Researcher: The target is 6,7-dimethyl-8-ribityllumazine synthase from Legionellales.

Target sequence: MQNTALTTENTSPVESFPVAIIVGVFNREITQTLQEGTIAQLVARGFNRQDISVYEVPGAVEIPLVAKRLAMTGSAKSVITLGSVIRGDTSHYDLVCDLVSQGCMQVSLEYNIPVIFGVLTTENEEQAWDRLGGKHGHKGVEVANAAISMHQLLNQLPK

Starting minibinder sequence: QKDFTLEDLIKEFKKLIKKLEKKEKKSGSKGKRKYYKHRVEIYRNLLKKLKNVSEEQADRLAEYIKEVLEKD

Predicted structure:
Amino acid sequence: MQNTALTTENTSPVESFPVAIIVGVFNREITQTLQEGTIAQLVARGFNRQDISVYEVPGAVEIPLVAKRLAMTGSAKSVITLGSVIRGDTSHYDLVCDLVSQGCMQVSLEYNIPVIFGVLTTENEEQAWDRLGGKHGHKGVEVANAAISMHQLLNQLPK
Amino acid sequence: QKDFTLEDLIKEFKKLIKKLEKKEKKSGSKGKRKYYKHRVEIYRNLLKKLKNVSEEQADRLAEYIKEVLEKD
């Protein structure tokens, strides 16, 4: 399924399952665009709106804690994390990116569920927008498709 | 097959898209122009998908479109 997250042609229906979206509100115009693309793609793939839960957090660094709580409860079968971290918005850009990515990875591995990393980590705002449509595709669509693919893959793997 | 409710939602969604296109052209801020441009692109792709999906998928897309229209 190479690059299917980036094509408008991936409308193959799938059986809906509980998915949680955790979205940082820092850089809200960007993260709202991420969220809209993600939800639009999930619904296009056949998700019931009731299966899509959205949780807002102040910023990207708060994402792993919420992902952990959701994974612990078993209420979501995939977790999609959305955010925007732009170099220059914080003097600790590298630290923030590392904390968020490693925290999400730890949750995914500890609780054996997909935690899809949809946090944009860019040098500037223009690069973030370049990930939200046009020639590079839409990151929100990409992570929606990844959440589906990883859920399906884990269900197929030996237990 | 035409669904009267779906057809009405598509008509309203197209009006929203045109409104967003006008906001893009009138915005002085590069960030706001990009925001409106990307929203237009998302919504045009949703309309395109409505013509290429099953009735069940189209119904679920219609529910989402209704939610979008209620927020704006």

Modeller: All the structures and binding outcomes here are computed from models of the complex, not measured.

Researcher: The first trial is Q57L, in the binder's third helix. True or false: compared with the starting design, it changes predicted binding very little.

Modeller: False; predicted binding deteriorates. The binder's Gln57 hydrogen-bonds to the backbone of the target's Thr11 and Ala44 and rests against Pro13. A leucine side chain cannot form hydrogen bonds, which may explain the loss, though the variant's placement is too uncertain to read its contacts. The starting design remains the running best.

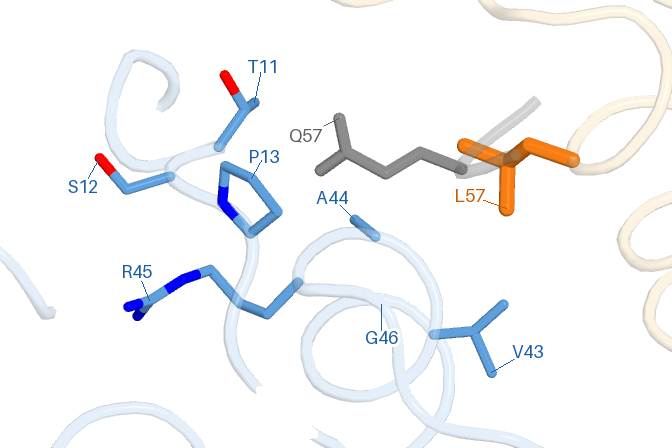
Q57L laid onto the earlier design's pose, with the old side chain gray, the new one orange, and target residues including Thr11, Pro13 and Ala44 blue. Each close-up shows one of several predicted models, with close polar atoms joined by dashes; the text counts only contacts that most of the models share.

Researcher: If R60M and E67L were made together in the third helix, would predicted binding suffer?

Modeller: Yes, it would. The binder's Arg60 lies against the target's Gly46 and hydrogen-bonds to its backbone and to Asn48, while Glu67 forms a salt bridge with the target's Arg49. Hydrophobic replacements are poorly suited to these polar partners. The variant has no reliable pose, however, and the two effects cannot be separated. Neither substitution is kept.

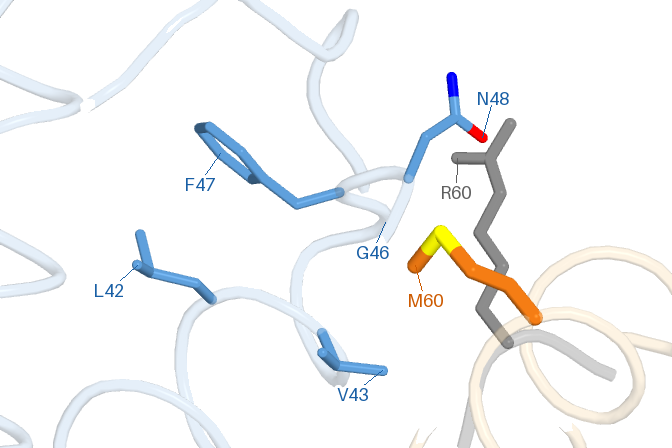
R60M laid onto the earlier design's pose, near the target's Gly46, Phe47 and Asn48.

Researcher: Does the variant with R39Y, in the second helix, and E67D retain less predicted affinity than the running best?

Modeller: Yes, it retains less. The binder's Arg39 makes a salt bridge with the target's Glu36, which neutral tyrosine cannot replace. Aspartate at 67 keeps the negative charge but has less reach toward the target's Arg49. Either could matter, and the modelled arrangement is too doubtful to check. Both are dropped.

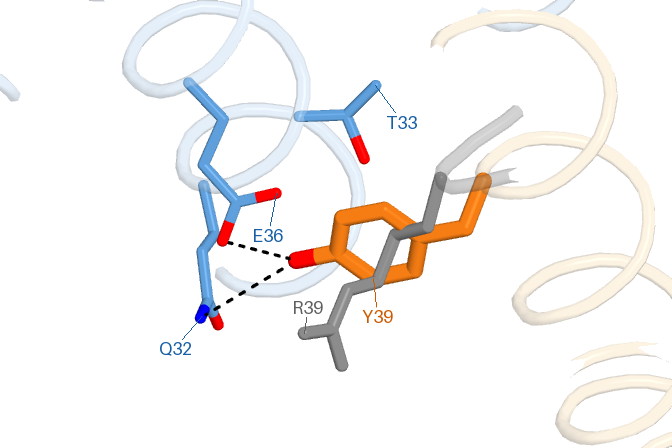
R39Y beside the target's Gln32, Thr33 and Glu36.

Researcher: True or false: R60K would cost the binder some of its predicted binding.

Modeller: False; it gains predicted binding. Like arginine, Lys60 sits against the target's Gly46 and hydrogen-bonds to that backbone and to Asn48, so a flexible, positively charged donor seems to suit the loop. Elsewhere, the binder's Ile42 loses touch with the target's His138. These contacts don't explain why lysine does better, but R60K joins the running best.

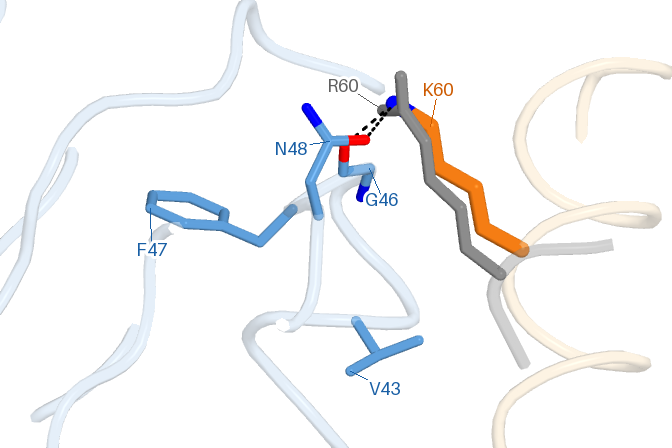
R60K with the target's Val43, Gly46, Phe47 and Asn48.

Researcher: True or false: compared with the running best, Y43F in the second helix changes predicted binding very little.

Modeller: False; predicted binding improves greatly. The binder's Tyr43 only grazes the target's Glu36, and Phe43 has no lasting contact with the target, although neighbouring Ile42 regains the target's His138. Removing the hydroxyl while keeping the ring might help the binder's helices settle together, but that is an inference. Y43F is carried forward.

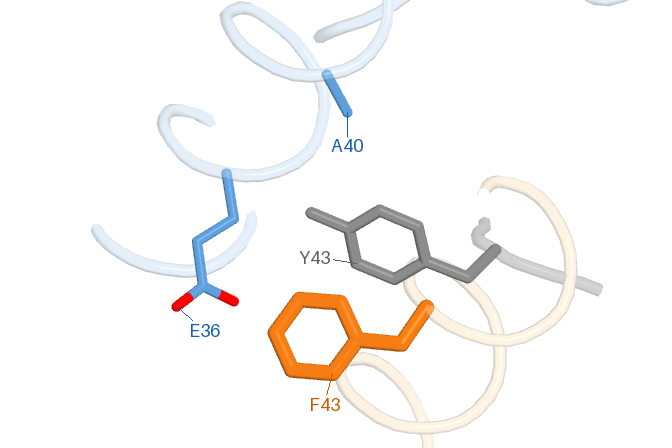
Y43F near the target's Glu36 and Ala40.

Researcher: If K34M and N45D were both made in the second helix, would predicted binding suffer?

Modeller: No, it would actually improve. The binder's Lys34 lies against the target's Trp129, and Met34 does too, offering the aromatic ring a long side chain without a charge. Asn45 has no regular partner on the target, whereas Asp45 comes near the target's Glu9, a potentially repulsive pairing. Methionine is the easier benefit to rationalize, but neither substitution is tested alone. Both enter the running best.

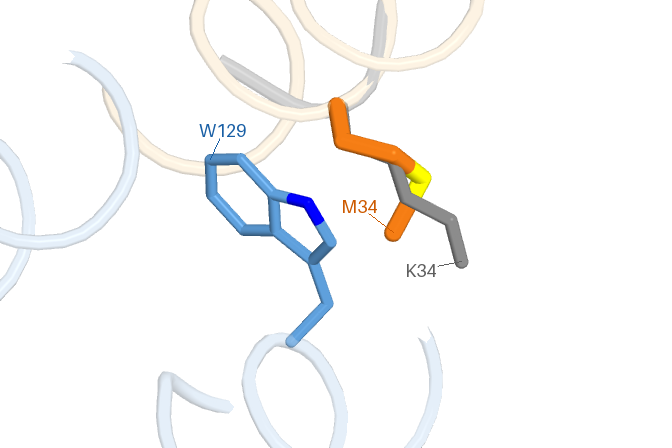
K34M against the target's Trp129.

Researcher: Does the variant with F43L and K48Y, both in the second helix, retain less predicted affinity than the running best?

Modeller: Yes, it retains less. The binder's Phe43 now just brushes the target's Glu36, and Leu43 does not engage the target. Nor does position 48, as lysine or tyrosine. The contacts explain little; losing the ring at 43 might disturb the binder's own packing, but K48Y could equally be responsible. Phe43 and Lys48 stay.

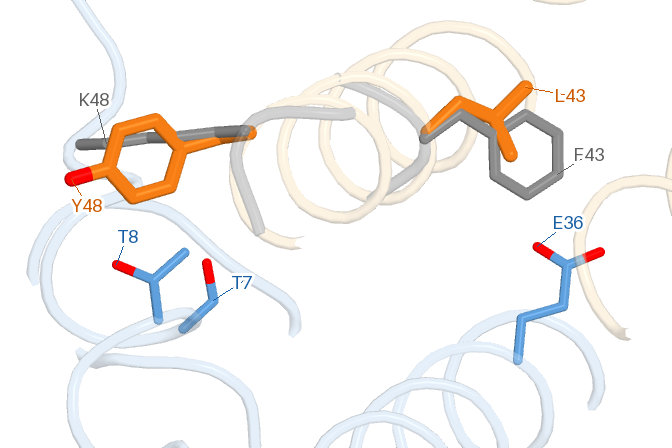
F43L and K48Y with the target's Thr7, Thr8 and Glu36.

Researcher: True or false: E41G, in the second helix, would cost the binder some of its predicted binding.

Modeller: False; predicted binding is retained at about the same level. In the running best, the binder's Glu41 makes only glancing contact with the target's Leu132, and glycine gives that up. The side chain apparently contributes little. With no gain, the substitution is not adopted.

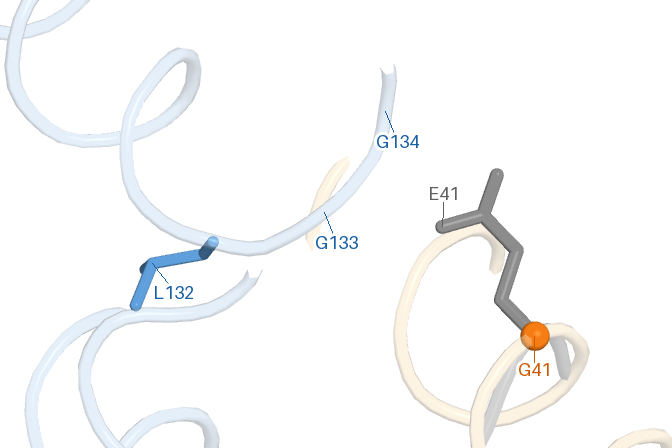
E41G beside the target's Leu132, Gly133 and Gly134.

Researcher: True or false: compared with the running best, I17V in the first helix changes predicted binding very little.

Modeller: False; predicted binding deteriorates. Neither isoleucine nor valine here reaches the target. Yet the binder's Ile42 trades its contacts with the target's Glu36 and His138 for Gly37. Perhaps the smaller side chain alters how the first helix supports the second. Ile17 stays.

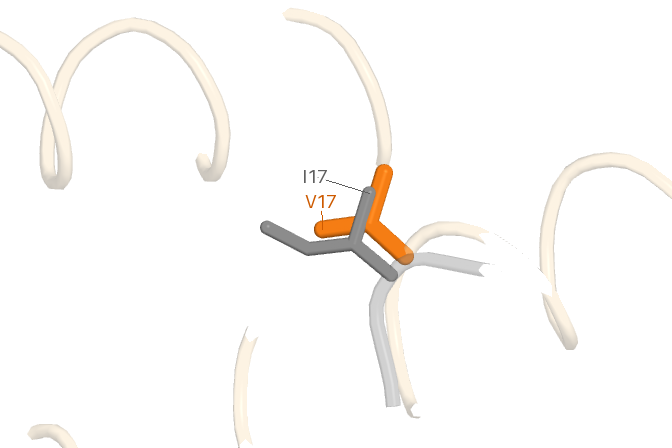
I17V, with no target residue close enough to be drawn.

Researcher: If G31K and K32A were made early in the second helix, would predicted binding suffer?

Modeller: Yes, it would. The binder's Gly31 skims the target's Glu29, Glu125 and Trp129, while Lys31 leans on Glu29 without a salt bridge. Ala32 loses the faint contact that the binder's Lys32 has with Glu29. The positive charge effectively moves one position along, and the contacts don't show why that hurts or which substitution is responsible. Neither is kept.

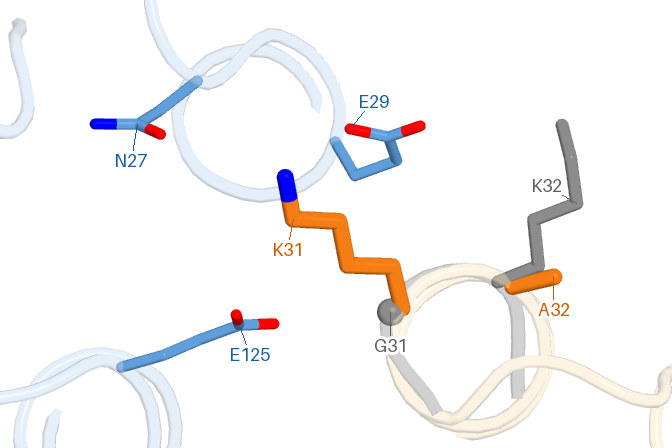
G31K and K32A near the target's Asn27, Glu29 and Glu125.

Researcher: Does the V40A variant, altered in the second helix, retain less predicted affinity than the running best?

Modeller: No, it retains about the same. Neither valine nor alanine at this binder position holds a contact with the target, and alanine is comfortable in a helix, which may be why the trimming is tolerated. The running best keeps Val40.

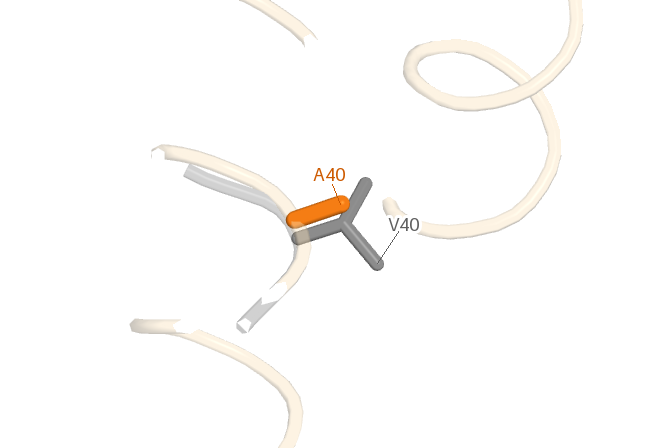
V40A, with no target residue near enough to appear.

Researcher: True or false: Q57W would cost the binder some of its predicted binding.

Modeller: True, a great deal of predicted binding is lost. The binder's Gln57 fits beside the target's Pro13 while hydrogen-bonding to the backbone of Thr11 and Ala44. Tryptophan is much bulkier and probably cannot reproduce the amide's geometry. As with leucine, the model cannot place the variant with confidence, so that reading is tentative. Gln57 stays.

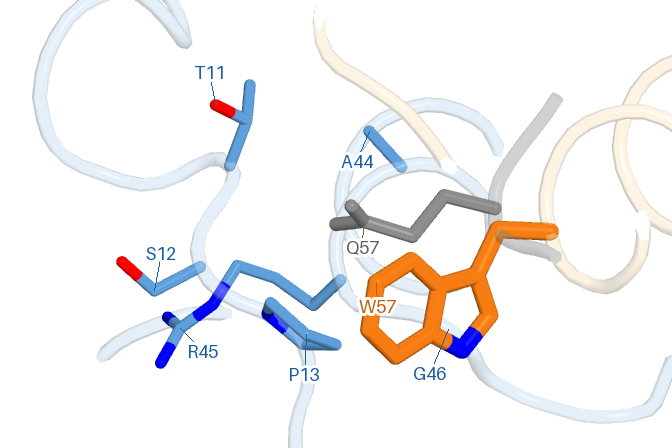
Q57W among the target's Thr11, Pro13 and Ala44.

Researcher: True or false: compared with the running best, L46A in the second helix changes predicted binding very little.

Modeller: False; predicted binding deteriorates sharply. The binder's Leu46 covers the target's Ala40, which alanine no longer reaches. The binder's Leu61 picks up Ala40 and Tyr64 meets Arg49, but His38, Arg39 and Lys60 lose their packing against the target's Thr33, Glu36 and Gly46, respectively. Ala40 is small, so the binder presumably has to supply the hydrophobic bulk, and removing it seems to shift the wider interface. Leu46 stays.

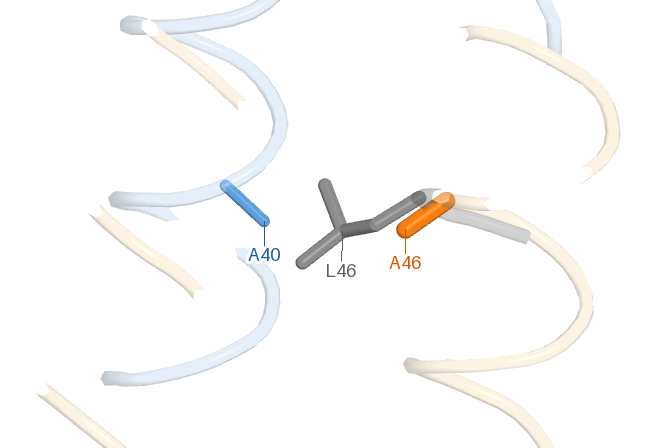
L46A opposite the target's Ala40.

Researcher: If K32R and Y35R were made in the second helix, would predicted binding suffer?

Modeller: Yes, severely. The binder's position 32 only grazes the target's Glu29 either way. Tyr35 rests against Glu29, while Arg35 touches both Glu29 and Gln32 and forms a salt bridge with Glu29. The binder's Glu41 also gains a hydrogen bond to the backbone of the target's Gly134. However, the binder's His38 loses Thr33, Ile42 loses Glu36, and Lys49 loses its hydrogen bond to Gln41. Those losses may outweigh the new polar contacts, though neither substitution can be singled out. Both are discarded.

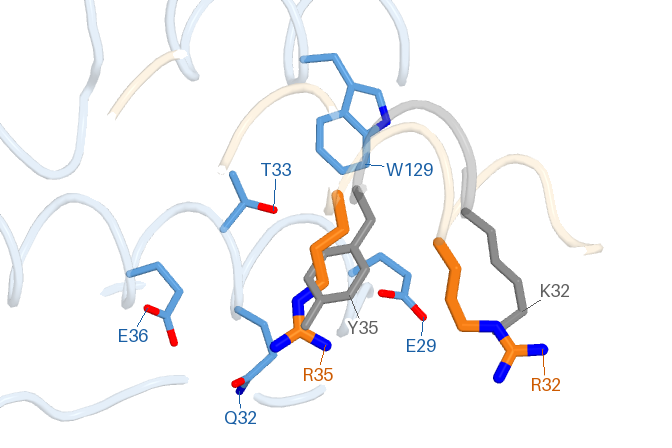
K32R and Y35R with the target's Glu29, Gln32, Thr33 and Glu36.

Researcher: Does the M34S variant retain less predicted affinity than the running best?

Modeller: Yes, it retains far less. The binder's Ser34 still touches the target's Trp129, but a short, polar side chain probably covers much less of the ring than methionine or the original lysine. The binder's Tyr35 gains contact with the target's Gln32, while Ile42 loses Glu36. Met34 is kept.

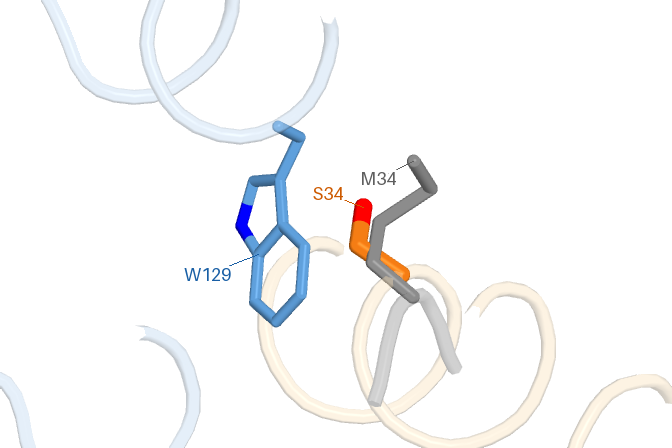
M34S next to the target's Trp129.

Researcher: True or false: Q57K would cost the binder some of its predicted binding.

Modeller: True, predicted binding falls steeply. Lysine can donate hydrogen bonds, but it is longer than glutamine and charged, and may not suit the backbone of the target's Thr11 and Ala44. Again no dependable pose emerges. Together with leucine and tryptophan, this suggests that the site prefers glutamine's particular size and neutral amide. Gln57 stays.

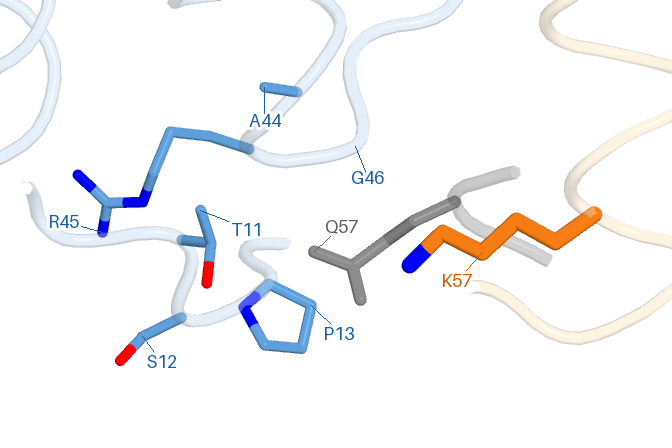
Q57K laid onto the earlier design's pose, near the target's Thr11, Pro13 and Ala44.

Researcher: Which design is best overall?

Modeller: The one carrying K34M, Y43F, N45D and R60K. Its predicted binding is far better than the starting design's, and its interface is modelled with confidence.

Final sequence: QKDFTLEDLIKEFKKLIKKLEKKEKKSGSKGKRMYYKHRVEIFRDLLKKLKNVSEEQADKLAEYIKEVLEKD

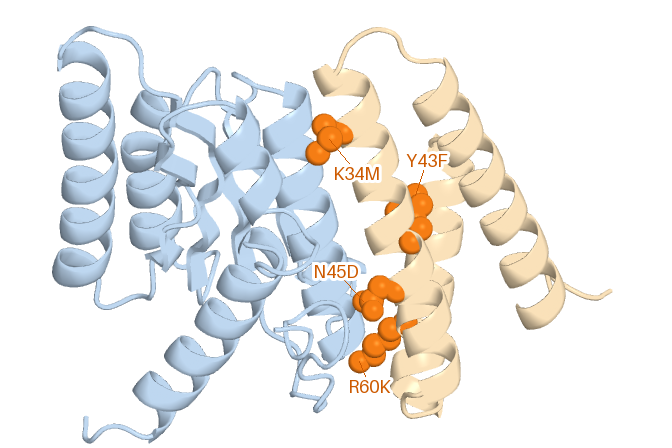
The whole final complex, with the target pale blue, the binder pale orange, and side chains that differ from the start as orange spheres.

Researcher: What does this target want from a binder?

Modeller: The predictions favor hydrophobic cover framed by well-placed polar groups, supplied by the binder's second and third helices. Single substitutions most clearly support glutamine at 57 for the target's Thr11 and Ala44 backbone, leucine at 46 over Ala40, a long side chain such as methionine at 34 against Trp129, and lysine at 60 for Gly46 and Asn48. Phenylalanine at 43 and isoleucine at 17 also help, probably indirectly.

The binder's Tyr35 against Glu29, and its salt bridges from Arg39 to Glu36 and Glu67 to Arg49, look worth keeping, though they are changed only in paired substitutions. Untested but present in the modelled interface are His38 against the target's Thr33, Trp129 and Leu132, Ile42 against Glu36 and His138, Lys49 bonded to Gln41, and Leu61 and Tyr64 around Val43.

Binder positions 40 and 41 tolerate the smaller residues tried. The predictions argue against shrinking the side chains at 34 or 46, replacing Gln57, or gaining a salt bridge at the expense of packing elsewhere.